# Side-chain changes in a minibinder designed against GreA

The target is the bacterial transcription elongation factor GreA.

Target sequence: MKEAKKKLENEIRKLGRELKAEIPKALKTAAAMGDLSENADYQAAKERQSFLQVRLAQLRERLATLSMVNLSKIPTDKVSYGSKVVLLDLDTDKEVTYKLVSSEESNVKEGLISTASPIGQSLMGREEGDEVQIRTPGGIKNYEIVQFTTLHDG

Starting binder sequence: PTPAQAVKVFLVMIMEEAKENEELKKLYEMFDKFYKELEETENDKEKYIEVLRKYMKIMEENKDKYILLESPLHEQILKVYDAIKEELKALQ

All structures and binding outcomes described here are computational predictions, not measurements.

## 1. Y66K+Y81I

Following Y66K+Y81I, predicted binding falls far below that of the starting design, which remains the baseline. Y66 in binder helix 3 and Y81 in helix 4 both rest against target P137, and Y81 also contacts G138 and hydrogen-bonds to its backbone. The variant cannot be placed reliably on the target. Aromatic rings stack well on proline, so removing both plausibly strips this target loop of its cover.

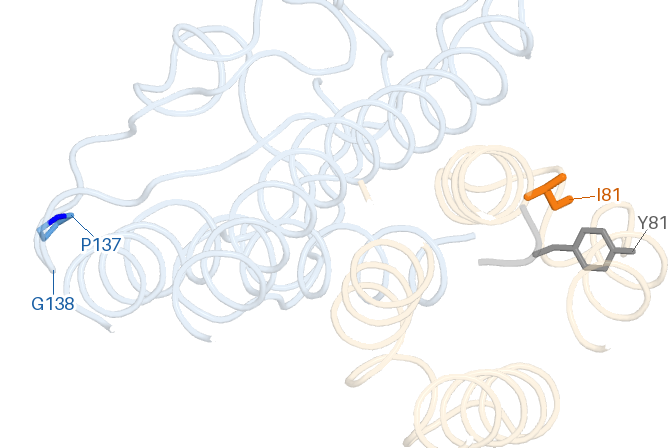
Y81I beside target P137 and G138, with the old side chain gray, the new one orange and target residues blue. The close-ups each come from a single predicted structure, whose polar contacts are dashed; only those that persist from model to model count as bonds in the text.

## 2. K63D+I67T+L69Y

The K63D+I67T+L69Y variant is predicted to bind less well than the baseline. In helix 3, K63 lies against target T136, while I67 contacts target I134 and Y143 and forms a main-chain hydrogen bond with I119. L69, in the following binder loop, only grazes the target. No dependable complex emerges. Smaller, polar threonine may suit the hydrophobic site of I67 poorly, although the changes are not separated.

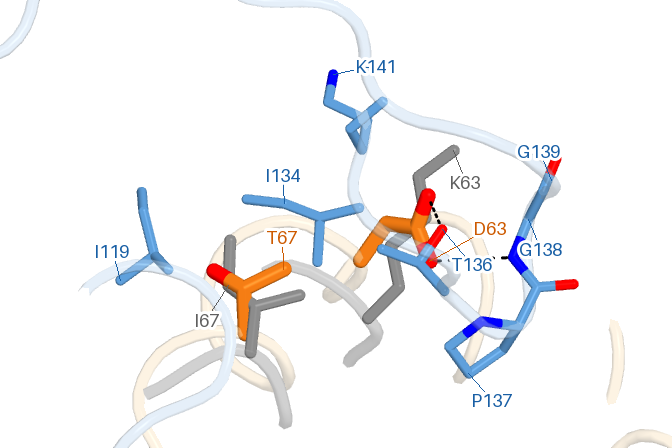
I67T and K63D near target I119, I134, T136 and K141.

## 3. L68V+L78Q

With L68V+L78Q in place, predicted binding falls. V68 in helix 3 keeps the leucine's contacts with target Y98 and V108 and also touches I113. Q78 in helix 4 lies along target R135, T136 and P137, as L78 does. These contacts do not explain the loss, though a smaller side chain at 68 or a more polar one at 78 could weaken hydrophobic packing.

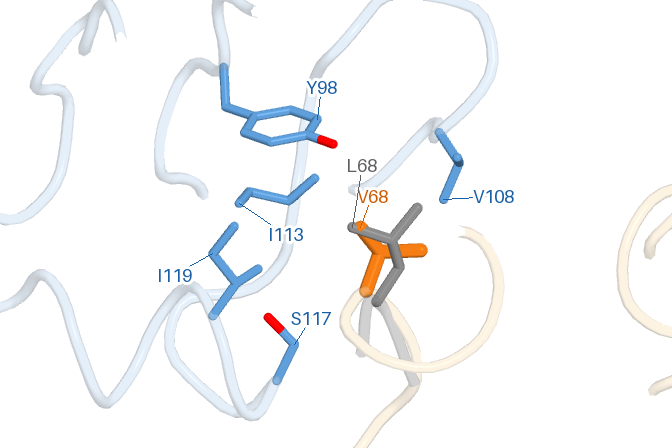
L68V among target Y98, V108, I113 and I119.

## 4. K63R

The predicted outcome for K63R, relative to the baseline, is a gain. Lysine at this helix 3 position contacts only target T136, whereas arginine also reaches P137 and K141. Its broad, flat guanidinium group probably covers the target loop better, enough to outweigh the nearby positive charge of K141. The variant becomes the baseline.

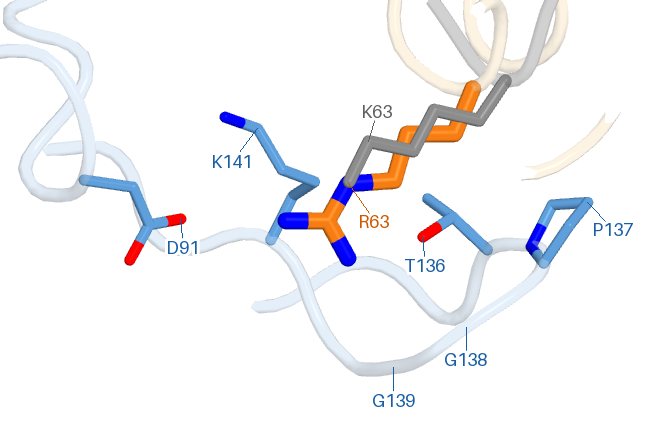
K63R beside target T136, P137 and K141.

## 5. H74W+I77Y

In the prediction, H74W+I77Y severely compromises binding. H74 in helix 4 sits against target P118 and hydrogen-bonds to the backbone of R135, while I77 merely brushes target P137. The variant has no well-defined binding position. The larger rings may crowd this part of the interface, and tryptophan may be unable to reproduce the geometry of the histidine's hydrogen bond.

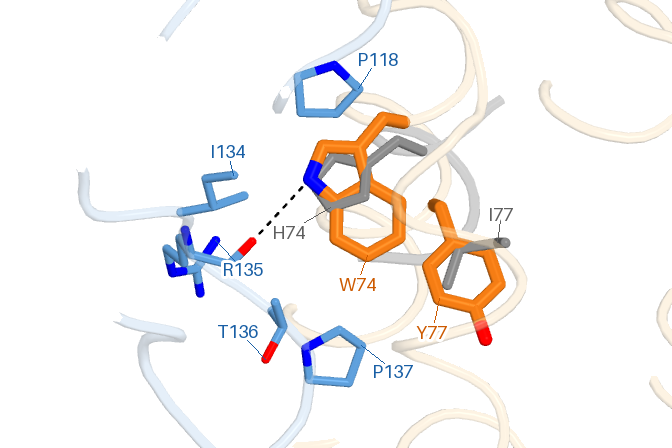
H74W and I77Y near target P118, R135 and P137.

## 6. D64E+L68F

Following D64E+L68F, predicted binding is enhanced. Both positions lie in helix 3. E64 keeps the aspartate's salt bridge to target K141 and now also lies against that lysine, although it gives up a hydrogen bond to target Y143. F68 retains contacts with target Y98, V108 and I113 and extends to I119, suggesting that the ring fills this hydrophobic patch more completely.

Either change may account for the gain, which comes despite binder E70 losing its hydrogen bond to target S114. Both are carried forward.

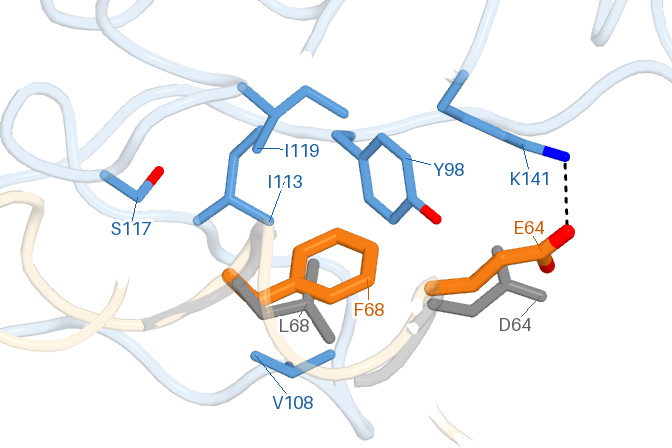
L68F and D64E near target Y98, V108, I113, I119 and K141, with the old binder superposed on the new pose.

## 7. V9I+I67E+L78F

The V9I+I67E+L78F variant looks like a much worse binder than the baseline in the model. V9 in helix 1 hardly meets the target, but I67 nestles among target I119, I134 and Y143, and L78 lies along target R135 to P137. No credible docking remains. Burying a carboxylate among nonpolar side chains is costly, making I67E the likeliest cause, though the bulk of F78 may contribute.

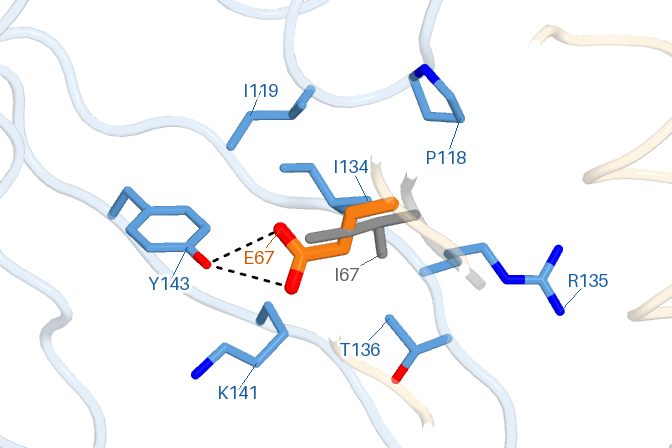
I67E among target I119, I134 and Y143.

## 8. R63Y+E64F

With R63Y+E64F in place, computed binding falls sharply. Y63 keeps the contact with target T136 and hydrogen-bonds to K141, but loses the arginine's contact with P137. F64 forms no lasting contact with the target, so the salt bridge to K141 disappears. Binder I67 also loses its packing against target I119 and Y143. A neutral hydrogen bond seems a poor replacement for the charge pair and the lost packing.

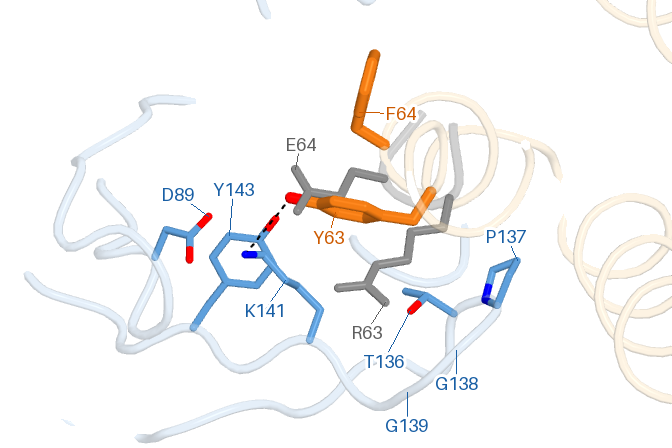
R63Y and E64F near target T136, P137, K141 and Y143.

## 9. K8H+M13W

The predicted outcome for K8H+M13W is a loss against the baseline. In helix 1, K8 forms a salt bridge with target D41, whereas the shorter, mostly neutral histidine only skims that area. M13 scarcely reaches target R48, while W13 lies against E47, R48 and F51 and gains a backbone hydrogen bond with R48. The added surface apparently fails to compensate for the salt bridge, or carries a cost of its own.

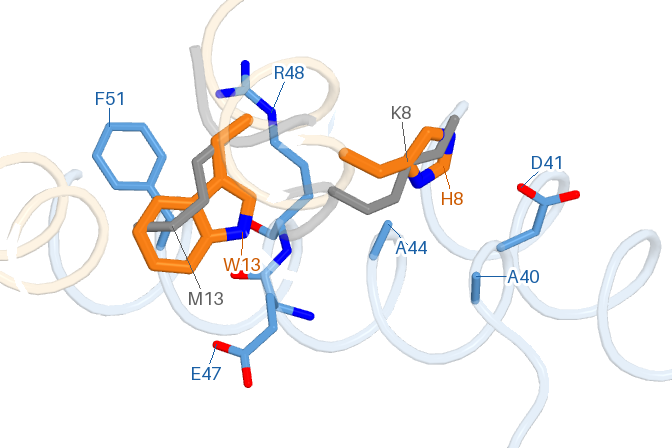
M13W and K8H facing target D41, E47, R48 and F51.

## 10. M15K+M59L+Y81W

According to the model, M15K+M59L+Y81W boosts binding. Position 15 in helix 1 has no persistent target contact with either side chain. L59 in helix 3 rests on target P137 as methionine does, and W81 in helix 4 covers P137 and G138 as tyrosine does. Elsewhere, binder E70 regains its hydrogen bond to target S114, and binder E64 no longer sits near the like charge of target D89.

The broader indole may cover the loop better, but no single change can be credited. All three enter the baseline.

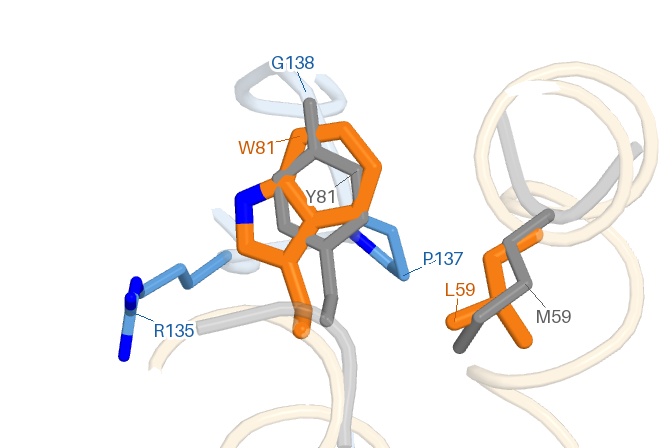
Y81W and M59L around target P137 and G138.

## 11. R63W+E64Y+L69H

Following R63W+E64Y+L69H, predicted binding is greatly reduced. In the baseline, R63 lies on target T136 and P137 and now hydrogen-bonds to the G138 backbone, E64 pairs with target K141, and L69 is peripheral. The variant yields no trustworthy complex. As in variant 8, aromatic rings replace both charged residues, which suggests that bulk cannot substitute for their polar interactions.

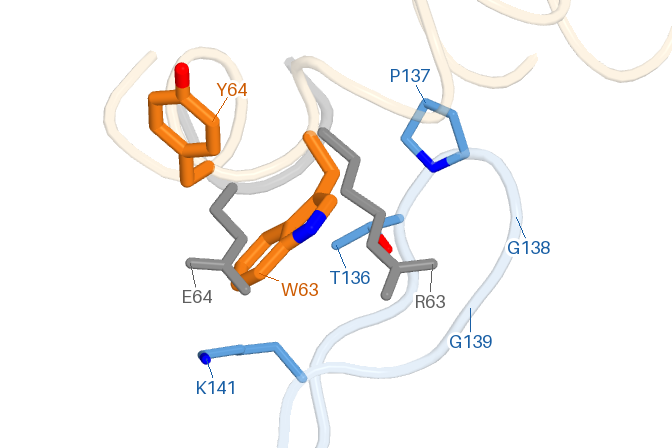
R63W and E64Y near target T136, P137, G138 and K141, with the variant superposed on the earlier pose.

## 12. E70V

The E70V variant is predicted to be a far weaker binder than the baseline. From the loop between helices 3 and 4, E70 hydrogen-bonds to target S103 and S114. Valine is short and nonpolar and can accept neither bond, and the variant finds no reliable placement. Because this change is made alone, it identifies E70 as important, probably as an anchor on the two serines.

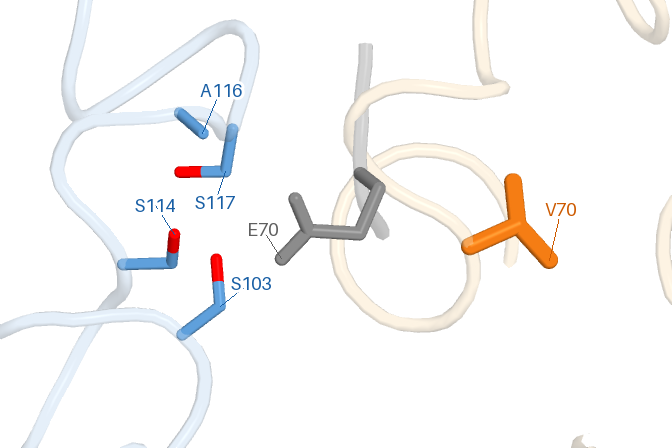
E70V near target S103 and S114, with the variant superposed on the earlier pose.

## 13. F68L+S71M

With F68L+S71M in place, modelled binding falls. Leucine at 68 keeps target Y98 and V108 but loses I113 and I119. At the start of helix 4, the S71 hydroxyl hydrogen-bonds to target Q121 and the A116 backbone. Methionine preserves the main-chain bond to A116 but trades the hydroxyl's bonds for packing against P118 and Q121. Reduced hydrophobic filling and lost polar bonds could both contribute.

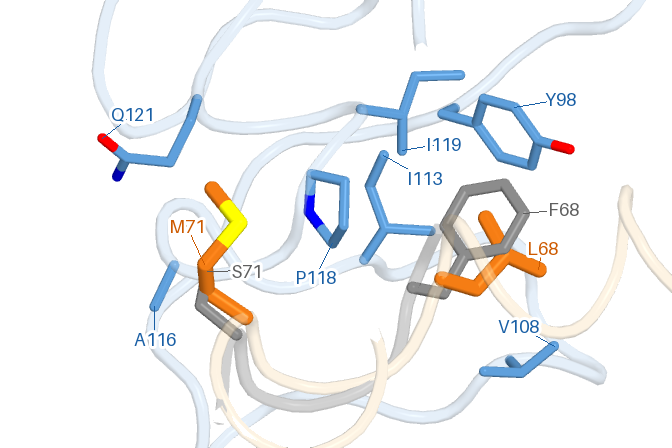
F68L and S71M near target Y98, V108, I113, A116, I119 and Q121, with the old binder superposed on the new pose.

## 14. E64D+S71Y+L78W

The computed outcome for E64D+S71Y+L78W, compared with the baseline, is a large loss. D64 still pairs with target K141, and W78 contacts the same target stretch as leucine. Y71, like methionine before it, lies against target P118 and Q121 without the serine's side-chain hydrogen bonds. Binder D82 also loses its salt bridge to target R135, and R63 exchanges its bond to target G138 for one to T136. The large rings may be displacing neighbouring polar contacts.

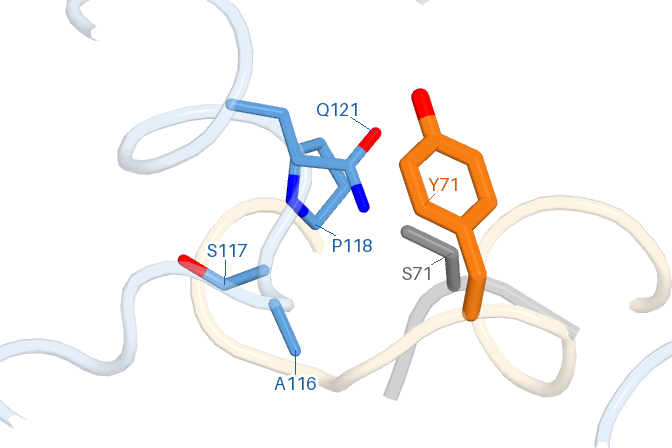
S71Y beside target A116, P118 and Q121, with the old binder superposed on the new pose.

## 15. D82T

In the prediction, D82T seriously compromises binding. D82 in helix 4 forms a salt bridge with target R135, which neutral threonine cannot supply, and the complex becomes too uncertain to interpret. This single change points to a need for negative charge here, consistent with the loss of the same bridge in variant 14.

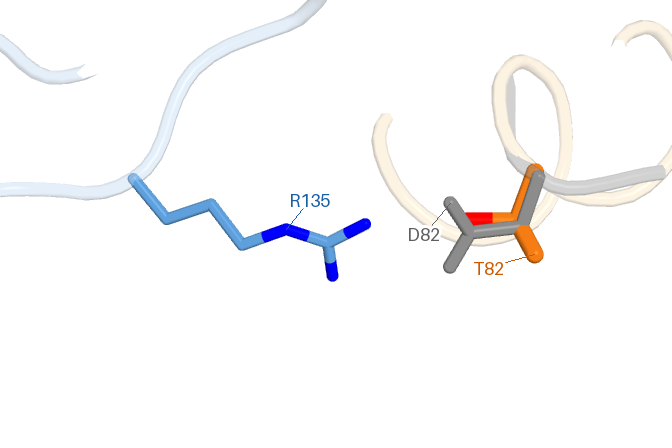
D82T opposite target R135, with the variant superposed on the earlier pose.

## 16. I67F+L69E+I77S

Following I67F+L69E+I77S, predicted binding drops steeply, and no convincing complex forms. L69 and I77 have only marginal target contacts, whereas I67 sits among target I119, I134 and Y143. Phenylalanine is hydrophobic but may be the wrong shape for this site. Threonine and glutamate also appear here in weaker variants, suggesting a close fit for isoleucine, although position 67 is never changed alone.

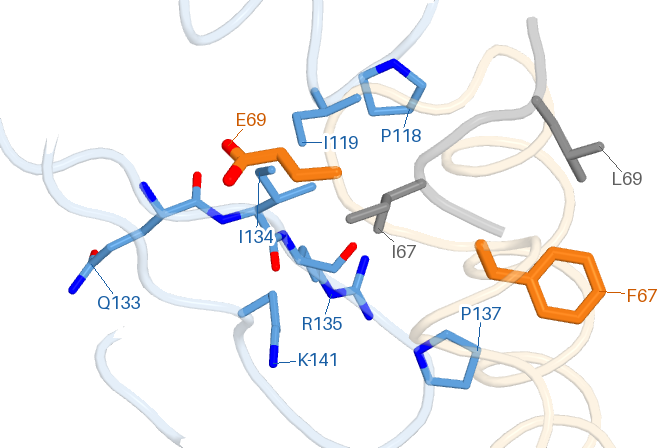
I67F and L69E near target P118, I119 and I134, with the variant superposed on the earlier pose.

## 17. E70M+H74N+D82F

The E70M+H74N+D82F variant is expected to bind much more weakly than the baseline. M70 lacks the carboxylate that bonds to target S103 and S114, and F82 cannot form a salt bridge with target R135. N74 remains polar but lacks the ring that lies on target P118. The binding position is unresolved, in keeping with the separate losses on replacing E70 and D82, so the effect of N74 is unknown.

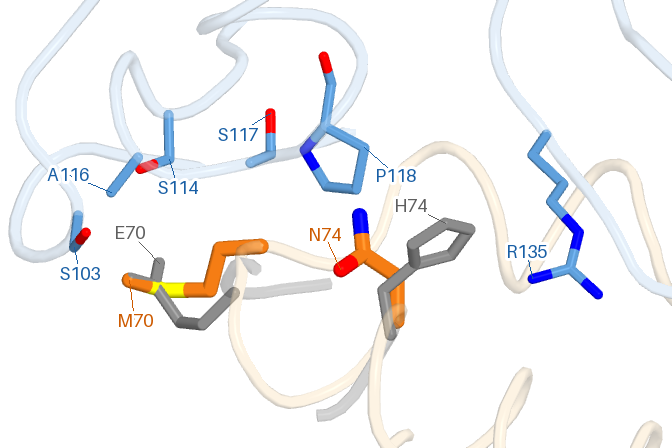
E70M and H74N near target S103, S114, P118 and R135, with the variant superposed on the earlier pose.

## The resulting design

The best design is variant 10, which carries M15K+M59L+K63R+D64E+L68F+Y81W. Its modelled interface is confident, and its predicted binding is far better than that of the starting design.

Final binder sequence: PTPAQAVKVFLVMIKEEAKENEELKKLYEMFDKFYKELEETENDKEKYIEVLRKYMKILEENREKYIFLESPLHEQILKVWDAIKEELKALQ

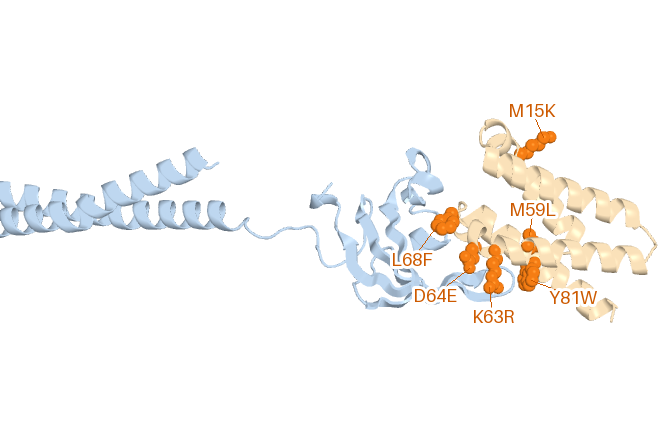
The final complex, with the target pale blue, the binder pale orange and side chains that differ from the start shown as orange spheres.

## What GreA favors in a binder

The predictions favor an interface carried by binder helices 3 and 4 and the loop between them. Single changes give the clearest evidence: arginine is preferred to lysine at 63, against target T136 and P137, and acidic residues are favored at 70, facing target S103 and S114, and at 82, facing target R135.

Combined changes support the rest less directly. The hydrophobic centre suits isoleucine at 67 and phenylalanine at 68, which together cover target Y98, V108, I113, I119, I134 and Y143. Binder L59, Y66, L78 and W81 surround target P137 with aliphatic and aromatic surfaces. An acid at 64 pairs with target K141, while S71 and H74 supply compact side chains that hydrogen-bond to the target backbone.

The predictions disfavor neutralizing the acids, placing polar groups at 67, removing both rings at 66 and 81, and introducing bulky residues at 71, 74 or 78. Larger side chains accompany gains at 63, 64, 68 and 81, where they keep the chemical character of the residue they replace and most of its contacts.